Changing a nanobody's interface with an immunity protein

The target is an Immunity protein 63 domain-containing protein from an unclassified Pseudodesulfovibrio.

Target sequence: MKTIKELQNELLRIGQIINANEDYLRIGEGVDVIIDVKIHGDEYHYIVIERGNEQKRIITNSSFELMFLFISSAAFSLSSRYAANNKIPGQDFRRLMFQHYLELLRRIGPRWEKRGQQKIDEILKKYPYEDE

Starting nanobody, numbered sequentially along the chain: QVQLVETGGGLVQAGGSLRLSCVASGGTSRILVVGWFRQAPGKERDFVAGIIMANGTTYYQDSVKGRFTISRDNAKNTVYLQMNSLKPEDTAVYYCKAYLGDIPFGLLDGTVWGRGTLVTVSS

Computed backbone of the complex, before any changes:
């Protein structure tokens, strides 16, 4: 089990590898949306708080899975900007965005890229690409 | 569930201006990317402009760049399309589209379309 301070330090370190906006990586800080982490026994609780109200809670005993939730959000911010700046007419916006998102995760390491690919596969099974 | 309503369409002479609004309701924190699309009679739906809600990044189809401006007002859950120097070829039904995200992952999953608003540009 990692402490909250150890998690915060590791998130910021990983974020630097992809030049992430650190606001996406801060635990328990924010304005309209706050992401908090609580430790109960051997479980991490990832808690999304919007305007003071808990909206979602994800429980895991894996520090990797916990950190992936933060890193994925930060990587989305970067990859959405990349897709916007390089938009291909007629193509689903997500194609270029997902491609760059995986590239960012690969810079961190192949385990991160594989985990991101798994999430994208889940999304595409339910929401296939829809080119224009 | 997220719903989008477009307003601001109408009849305008060439060279004129209109501002379209896309007002969102229901779970608006899930809206991560908004785009404007248009469909001219007998044509396929075509991309016009888009905005990344978190950071304000905008992007445009080449034919509207410099004439159209997409913007947002997060307090009103509204995305605007300011259309200047309108041409008859801009005549179309304009739709807004929201790409929704699963908040912890931030990745785009589903989409929602508005019902559209007609813009007619006369010569």
């Amino acid at each position: 089990m990692k402490t909250i301070k150890e998690l915060q330090n590791e998130l910021l370190r990983i974020g630097q590898i992809i030049n992430a906006n650190e606001d996406y990586l801060r635990i328990g800080e924010g304005v309209d949306v706050i992401i908090d982490v609580k430790i109960h026994g051997d479980e991490y609780h990832y808690i999304v708080i919007e305007r003071g109200n808990e909206q979602k809670r994800i429980i895991t005993n894996s520090s990797f899975e916990l950190m992936f939730l933060f890193i994925s959000s930060a990587a989305f911010s970067l990859s959405s900007r990349y897709a916007a700046n390089n938009k291909i007419p007629g193509q689903d916006f997500r194609r270029l965005m997902f491609q760059h998102y995986l590239e960012l995760l690969r810079r961190i390491g192949p385990r991160w890229e594989k985990r991101g690919q798994q999430k994208i596969d889940e999304i595409l099974k339910k929401y296939p690409y829809e080119d224009e | 569930q997220v719903q989008l309503v477009e307003t601001g369409g109408g009849l305008v002479q060439a060279g004129g201006s209109l501002r379209l609004s896309c007002v969102a309701s229901g779970g608006t924190s899930r809206i991560l990317v908004v785009g404007w699309f248009r469909q001219a009679p007998g044509k396929e739906r075509d991309f016009v402009a888009g905005i990344i809600m978190a950071n304000g990044t905008t992007y445009y189809q080449d034919s509207v760049k410099g004439r159209f401006t997409i913007s947002r007002d997060n307090a009103k859950n509204t995305v605007y399309l300011q259309m200047n120097s309108l041409k008859p070829e801009d005549t179309a039904v304009y739709y807004c589209k929201a790409y929704l995200g699963d908040i912890p992952f931030g990745l785009l999953d589903g989409t929602v379309w508005g019902r559209g608003t007609l813009v007619t540009v006369s010569s």

All structures and binding changes here are computed predictions, not lab measurements.

How does the D102->R + G110->A mutant compare with the starting nanobody, our first reference, in predicted affinity? Result: It falls far short. In the reference, D102 of the binder's CDR3 loop forms salt bridges with target K56 and K119, while G110 grazes target Y127. The mutant cannot be placed reliably on the target. An arginine facing lysines suggests charge repulsion, although the alanine could also contribute.

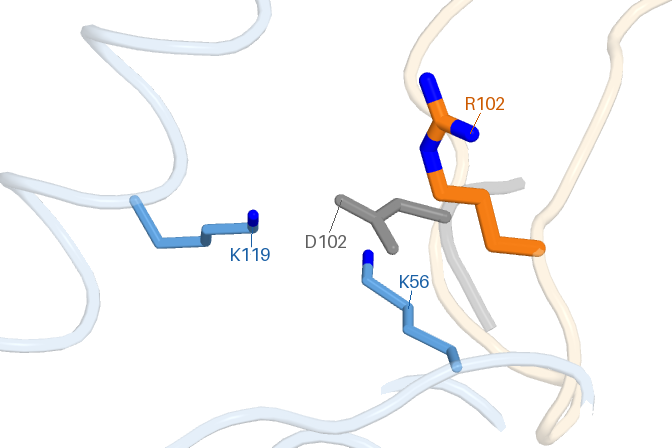
D102->R beside target K56 and K119, with the old side chain in gray, the new one in orange and target residues in blue. Each close-up shows one of several predicted models, with close polar atoms joined by dashes; the text counts only contacts that most of the models share.

Is predicted binding worse or better with T57->N + P104->V? Result: Much worse. Before the changes, T57 in CDR2 hydrogen-bonds to target R81, and P104 in CDR3 rests against target Y46, K56 and I58. Afterward there is no dependable pose, so the contacts cannot tell us which change does the damage.

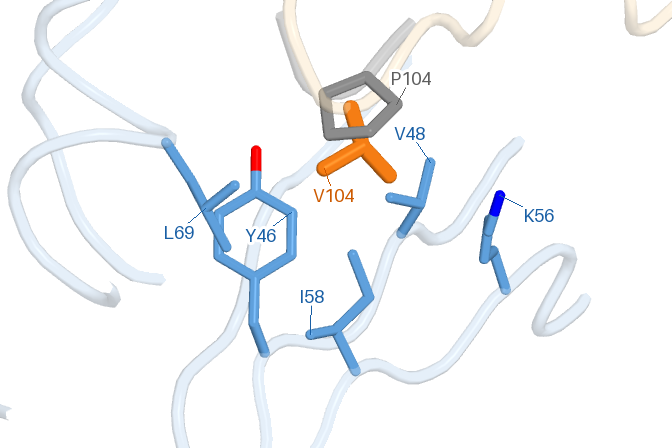
P104->V among target Y46, V48, K56, I58 and L69.

Is L32->F + A54->R + G106->A predicted to strengthen or weaken binding? Result: It is predicted to strengthen it, and this mutant becomes the reference. In CDR1, L32 lies against target F76, whereas F32 finds no steady partner. In CDR3, the step from glycine to A106 turns a glancing contact with F76 into real packing. R54 in CDR2 brushes target Y24, as the alanine does, and also reaches S73. A new methyl group against an aromatic ring is a plausible source of the gain, but none of these changes is tested alone.

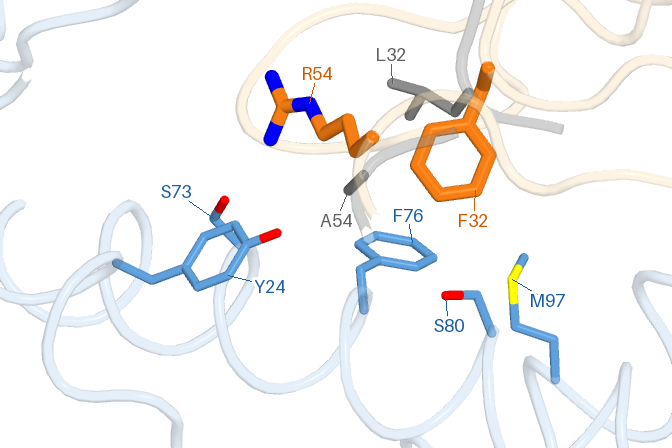
L32->F + A54->R with target Y24, S73, F76, S80 and M97.

Is modelled binding better after F105->L + L107->A + L108->I, or not? Result: No, it is far worse. In CDR3, F105 nestles among target F68, L69, S72 and K119, and the smaller leucine keeps only L69. Binder P104 also loses its contact with L69. Positions 107 and 108, which only skim target I123 in the reference, gain packing: A107 against target F76, and I108 against F93, R94 and M97. Those gains may be too little to offset the missing aromatic ring.

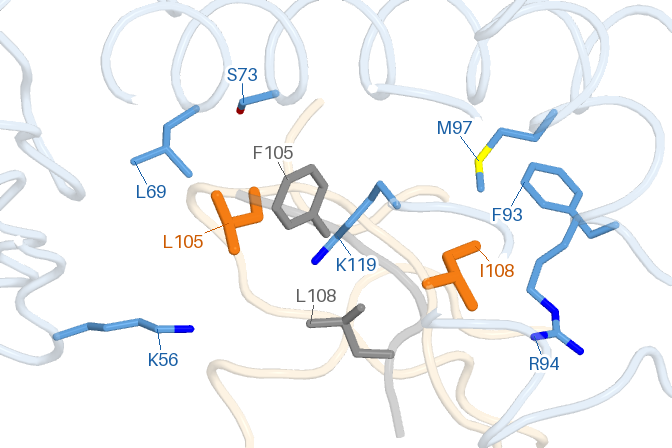
F105->L + L108->I with target residues including L69, F93, R94, M97 and K119.

In the model, does N55->D + T111->H tighten or loosen the complex? Result: It tightens it, and both changes join the reference. N55 in CDR2 sits loosely by target S77, S80 and R81, whereas D55 presses against R81 and forms a salt bridge with it. Binder I52 gains contact with R81 too. In CDR3, position 111 grazes target E130 before and after. Pairing a negative side chain with the arginine is the obvious explanation, though the histidine may share the credit.

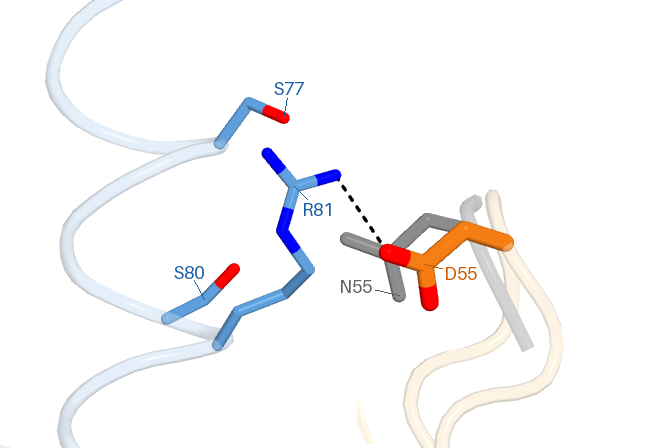
N55->D next to target S77, S80 and R81.

Does F105->Y + L107->R raise predicted binding? Result: It doesn't; it lowers it sharply. Y105 leaves the phenylalanine's place by target F68, L69 and K119, instead meeting V48 and hydrogen-bonding to E50. L107 lightly contacts target F76 and F98, but R107 ends up near the positively charged target K56. Binder I103 loses its packing with V48 and its backbone hydrogen bond to K56. Added polarity seems to unsettle this greasy stretch of CDR3.

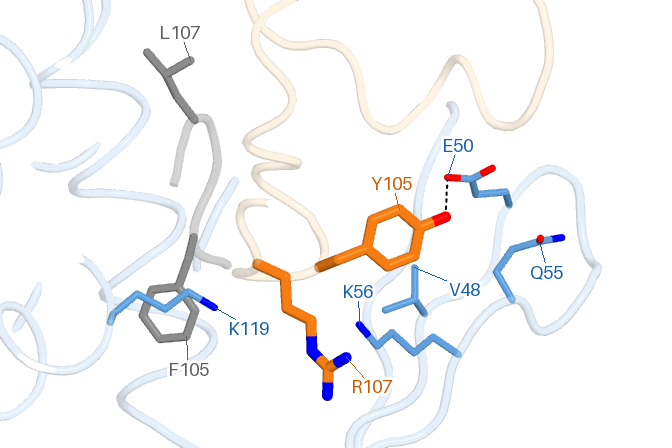
F105->Y + L107->R near target V48, E50, Q55, K56 and K119, with the old binder laid onto the new pose.

How does F105->L + L108->S compare with the reference in expected affinity? Result: It falls short. L105 gives up the packing against target F68, L69 and K119, and merely brushes K56 and K119. S108 loses the leucine's contact with target F76 and skims K119, I123 and Y127. Binder Y99 also lets go of target F93 and E132. Both changes remove hydrophobic surface, which probably leaves the loop less well seated.

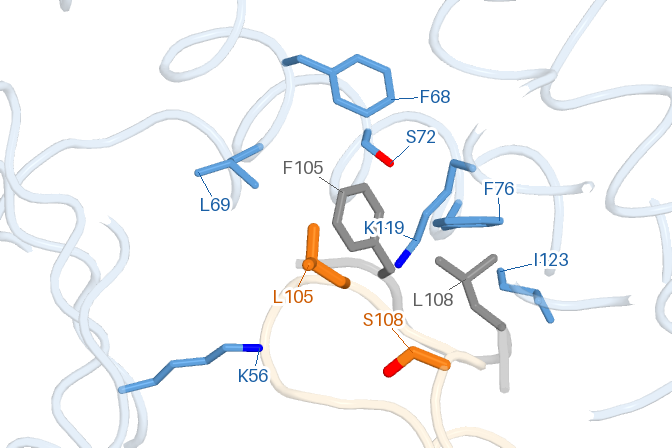
F105->L + L108->S with target residues including F68, L69, F76, K119 and I123.

Is computed binding worse or better with H111->S? Result: Worse. Either side chain makes only faint contact with target E130, so the local contacts do not explain the drop. Elsewhere, binder I52 parts from target R81, and the hydrogen bonds from binder Y99 to target E132 and from binder I103 to target K56 disappear. Histidine's advantage over serine may therefore be indirect, perhaps through the shape of CDR3.

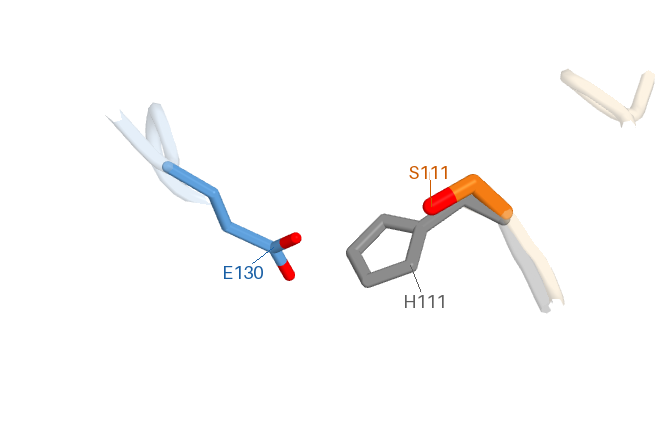
H111->S beside target E130.

Is Y59->F + F105->Y + D109->G predicted to strengthen or weaken binding? Result: It is predicted to weaken it greatly. In CDR2, F59 keeps the tyrosine's contacts with target A84, K87 and F93. In CDR3, Y105 abandons target F68, L69 and K119 for a light touch on F76, while G109 trades the aspartate's packing against target Y127 for a backbone hydrogen bond to R94. The displaced ring at 105 is the leading suspect, though it is not isolated here.

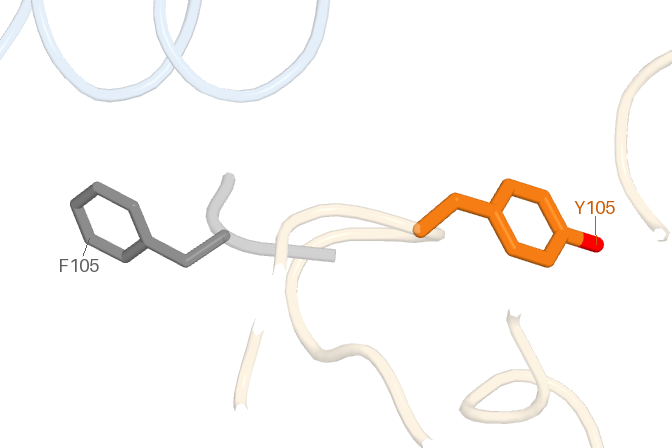
F105->Y with the old binder laid onto the new pose and no target residue close enough to draw.

Is predicted binding better after S29->T + L108->Y, or not? Result: No, it is much worse. T29 in CDR1 firms up a weak contact with target E50. Y108 exchanges the leucine's partner, target F76, for R94, F98, I123 and Y127, and binder I103 loses its backbone hydrogen bond to target K56. New contacts need not mean a better fit: the bulky tyrosine may make them at the expense of the loop's position.

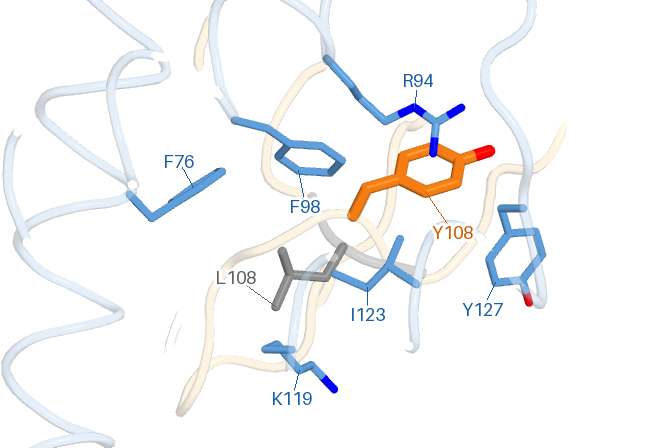
L108->Y among target F76, R94, F98, K119, I123 and Y127.

In the model, does L107->Y tighten or loosen the complex? Result: It loosens it considerably. The leucine only grazes target F76 and F98, while the tyrosine lies firmly against R94, M97 and F98. However, the whole binder shifts. Its D55 swaps the salt bridge with target R81 for hydrogen bonds to Y24 and S77, its framework residue F37 leaves target E132, and its Y59 leaves target K87. The larger ring apparently fits only by moving the rest of the interface.

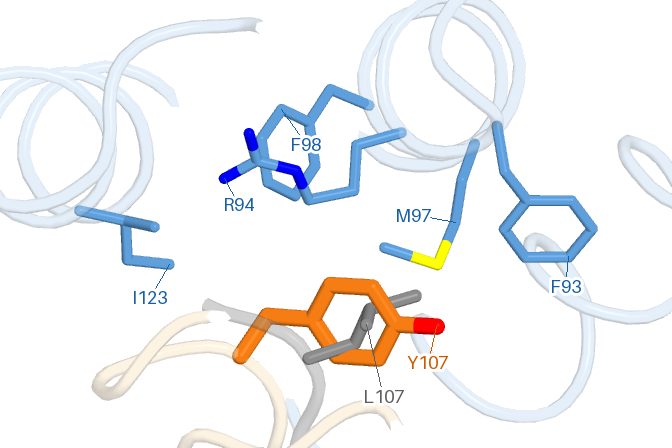
L107->Y with target F93, R94, M97, F98 and I123.

Does Y99->F raise expected binding? Result: No, it lowers it by a wide margin. Y99 in CDR3 leans on target F93 and hydrogen-bonds to E132. Phenylalanine lacks only the hydroxyl, yet it holds no steady contact with the target. Binder F37 also loses E132, and binder I52 loses target S80 and R81. The hydroxyl likely holds the ring in place and steadies the surrounding interface.

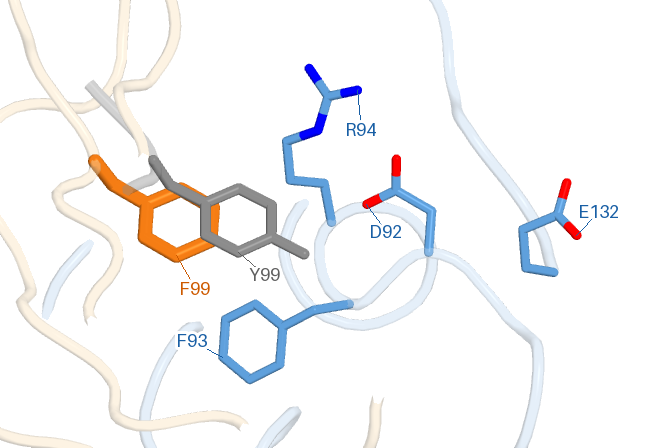
Y99->F near target D92, F93, R94 and E132.

How does the predicted affinity of T57->V + L108->R compare with that of the reference? Result: It is far lower. V57 turns a light contact with target R81 into closer packing. R108 loses the leucine's hold on target F76 and lies against I123, with its charge close to that of target K56. The pose shifts, separating binder I52 from target R81 and binder Y59 from target K87. A positive charge in place of a hydrophobic contact is the likelier culprit, though the valine cannot be cleared.

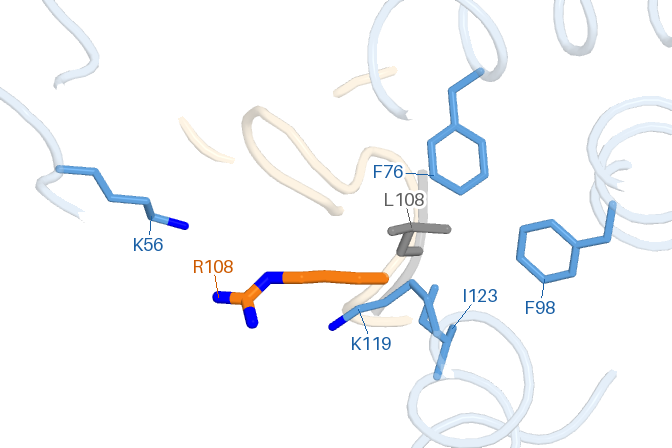
L108->R with target K56, F76, F98, K119 and I123.

Is modelled binding worse or better with P104->A? Result: Better, and the change is carried into the reference. Proline contacts target Y46, I58 and L69, while alanine keeps only I58. The gains come elsewhere in CDR3: A106 settles against target S73, D109 makes a backbone hydrogen bond to target R94, and I103 trades its backbone hydrogen bond with target K56 for packing against it. Removing proline's rigid ring may let the rest of the loop sit more comfortably.

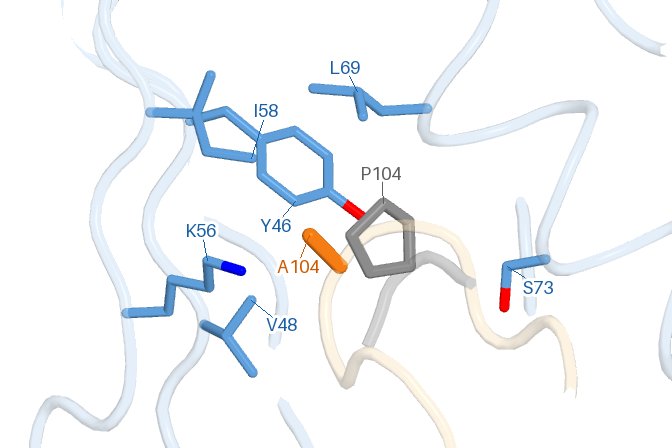
P104->A among target Y46, V48, K56, I58, L69 and S73.

Is I103->L + A104->P + F105->Y predicted to strengthen or weaken binding? Result: It is predicted to weaken it severely. L103 replaces the isoleucine's packing against target V48, Q55 and K56 with a backbone hydrogen bond to K56. P104 regains target Y46 and L69 but undoes a favorable change. This time Y105 keeps the phenylalanine's contacts with target F68, L69, S72 and K119, so a displaced ring is not the explanation. Binder K97 loses its salt bridge to target E132, and binder D109 its bond to target R94. The cost may be spread along the loop.

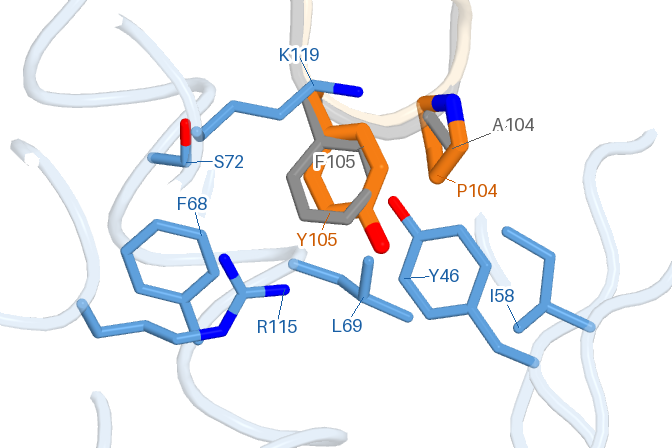
A104->P + F105->Y with target residues including Y46, I58, F68, L69, S72 and K119.

With A104 in the reference, is computed binding better after Y99->F, or not? Result: No, it is again far worse. The hydrogen bond to target E132 vanishes, and the ring only skims target F93. Binder F37 loses E132, binder R54 loses its hydrogen bond to target S73, and binder D55 turns from target R81 to Y24 and S77. A large loss in both backgrounds supports the idea that the hydroxyl is an anchor.

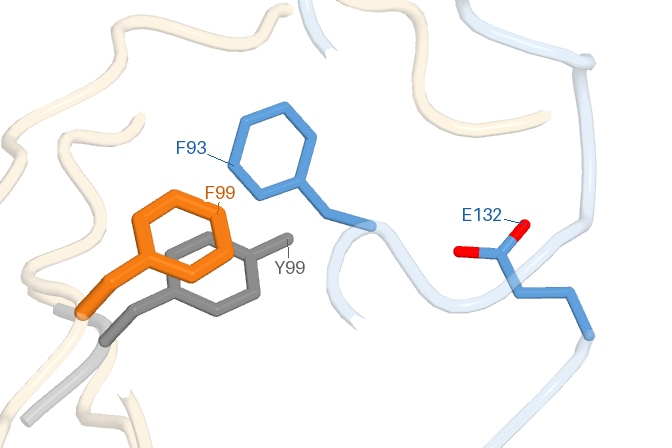
Y99->F beside target F93 and E132.

In the model, does Y59->I + Y99->K tighten or loosen the complex? Result: It loosens it drastically, and no trustworthy pose emerges. In the reference, both tyrosines touch target F93, with Y59 also covering target A84 and K87, and Y99 bonding to target E132. Lysine could in principle pair with that glutamate, but losing both rings probably removes too much support around F93.

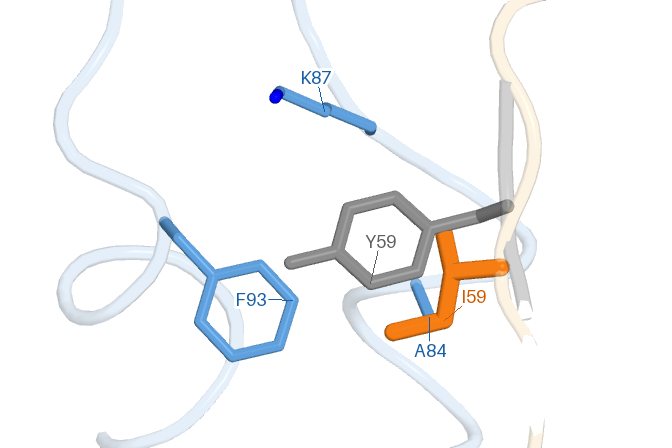
Y59->I with target A84, K87 and F93.

Does I103->Y raise predicted binding? Result: It doesn't; it lowers it. The tyrosine keeps target V48 and reaches V33, but gives up the isoleucine's contacts with Q55 and K56. Binder L107 gains packing against target F76 without rescuing the mutant. The compact, branched isoleucine seems better matched to this stretch of the target's strands.

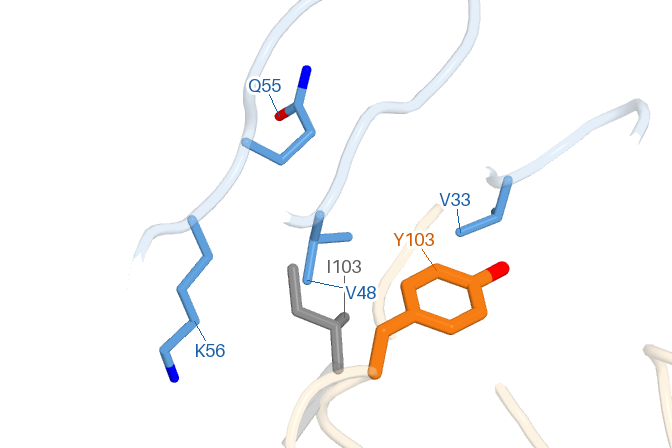
I103->Y among target V33, V48, Q55 and K56.

The best design carries L32->F + A54->R + N55->D + P104->A + G106->A + T111->H. It is predicted to bind far better than the starting nanobody, and its interface is modelled with confidence.

Final sequence: QVQLVETGGGLVQAGGSLRLSCVASGGTSRIFVVGWFRQAPGKERDFVAGIIMRDGTTYYQDSVKGRFTISRDNAKNTVYLQMNSLKPEDTAVYYCKAYLGDIAFALLDGHVWGRGTLVTVSS

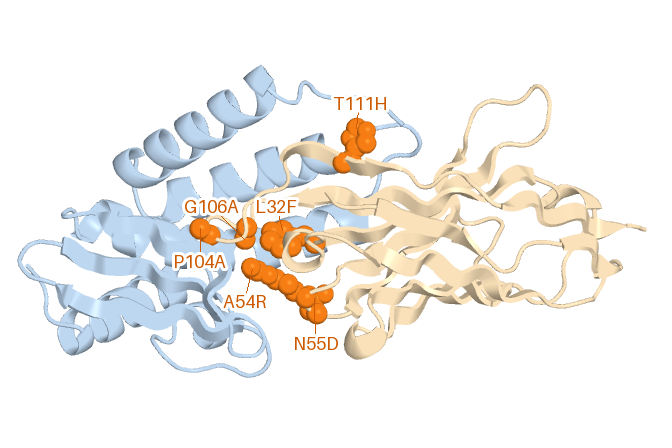
The whole final complex, with the target in pale blue, the binder in pale orange and the side chains that differ from the start as orange spheres.

What does this target want from a binder? The predictions favor a hydrophobic CDR3 with closely fitted side chains. In the final model, binder I103 lies on the target's strands at V48, Q55 and K56. Along the target's helices, binder F105 meets F68, L69 and K119, binder L107 meets Y101, K119 and I123, and binder L108 meets F76, F93, R94 and M97. Small residues fit between them: alanine beats proline at 104, and A106, part of a favorable combination, rests on target S73 and F76.

Around that core, the predictions favor matched polar partners. The clearest case is tyrosine at binder position 99, with its ring on target F93 and its hydroxyl available to E132. The best design also keeps an aromatic ring at 59, pairs its acidic D55 and D102 with target R81 and K56, and pairs its K97 with E132. Histidine is preferred to serine at 111, for reasons that remain unclear.

The predictions argue against removing the hydroxyl at binder position 99 or placing tyrosine at 103 or 107, each tested alone. With less certainty, because the changes come in combinations, they also disfavor leucine or tyrosine at 105, replacing L108, and arginine at 102, 107 or 108, within reach of target K56. Extra contacts at one position are a poor trade when they pull the rest of the binder out of place.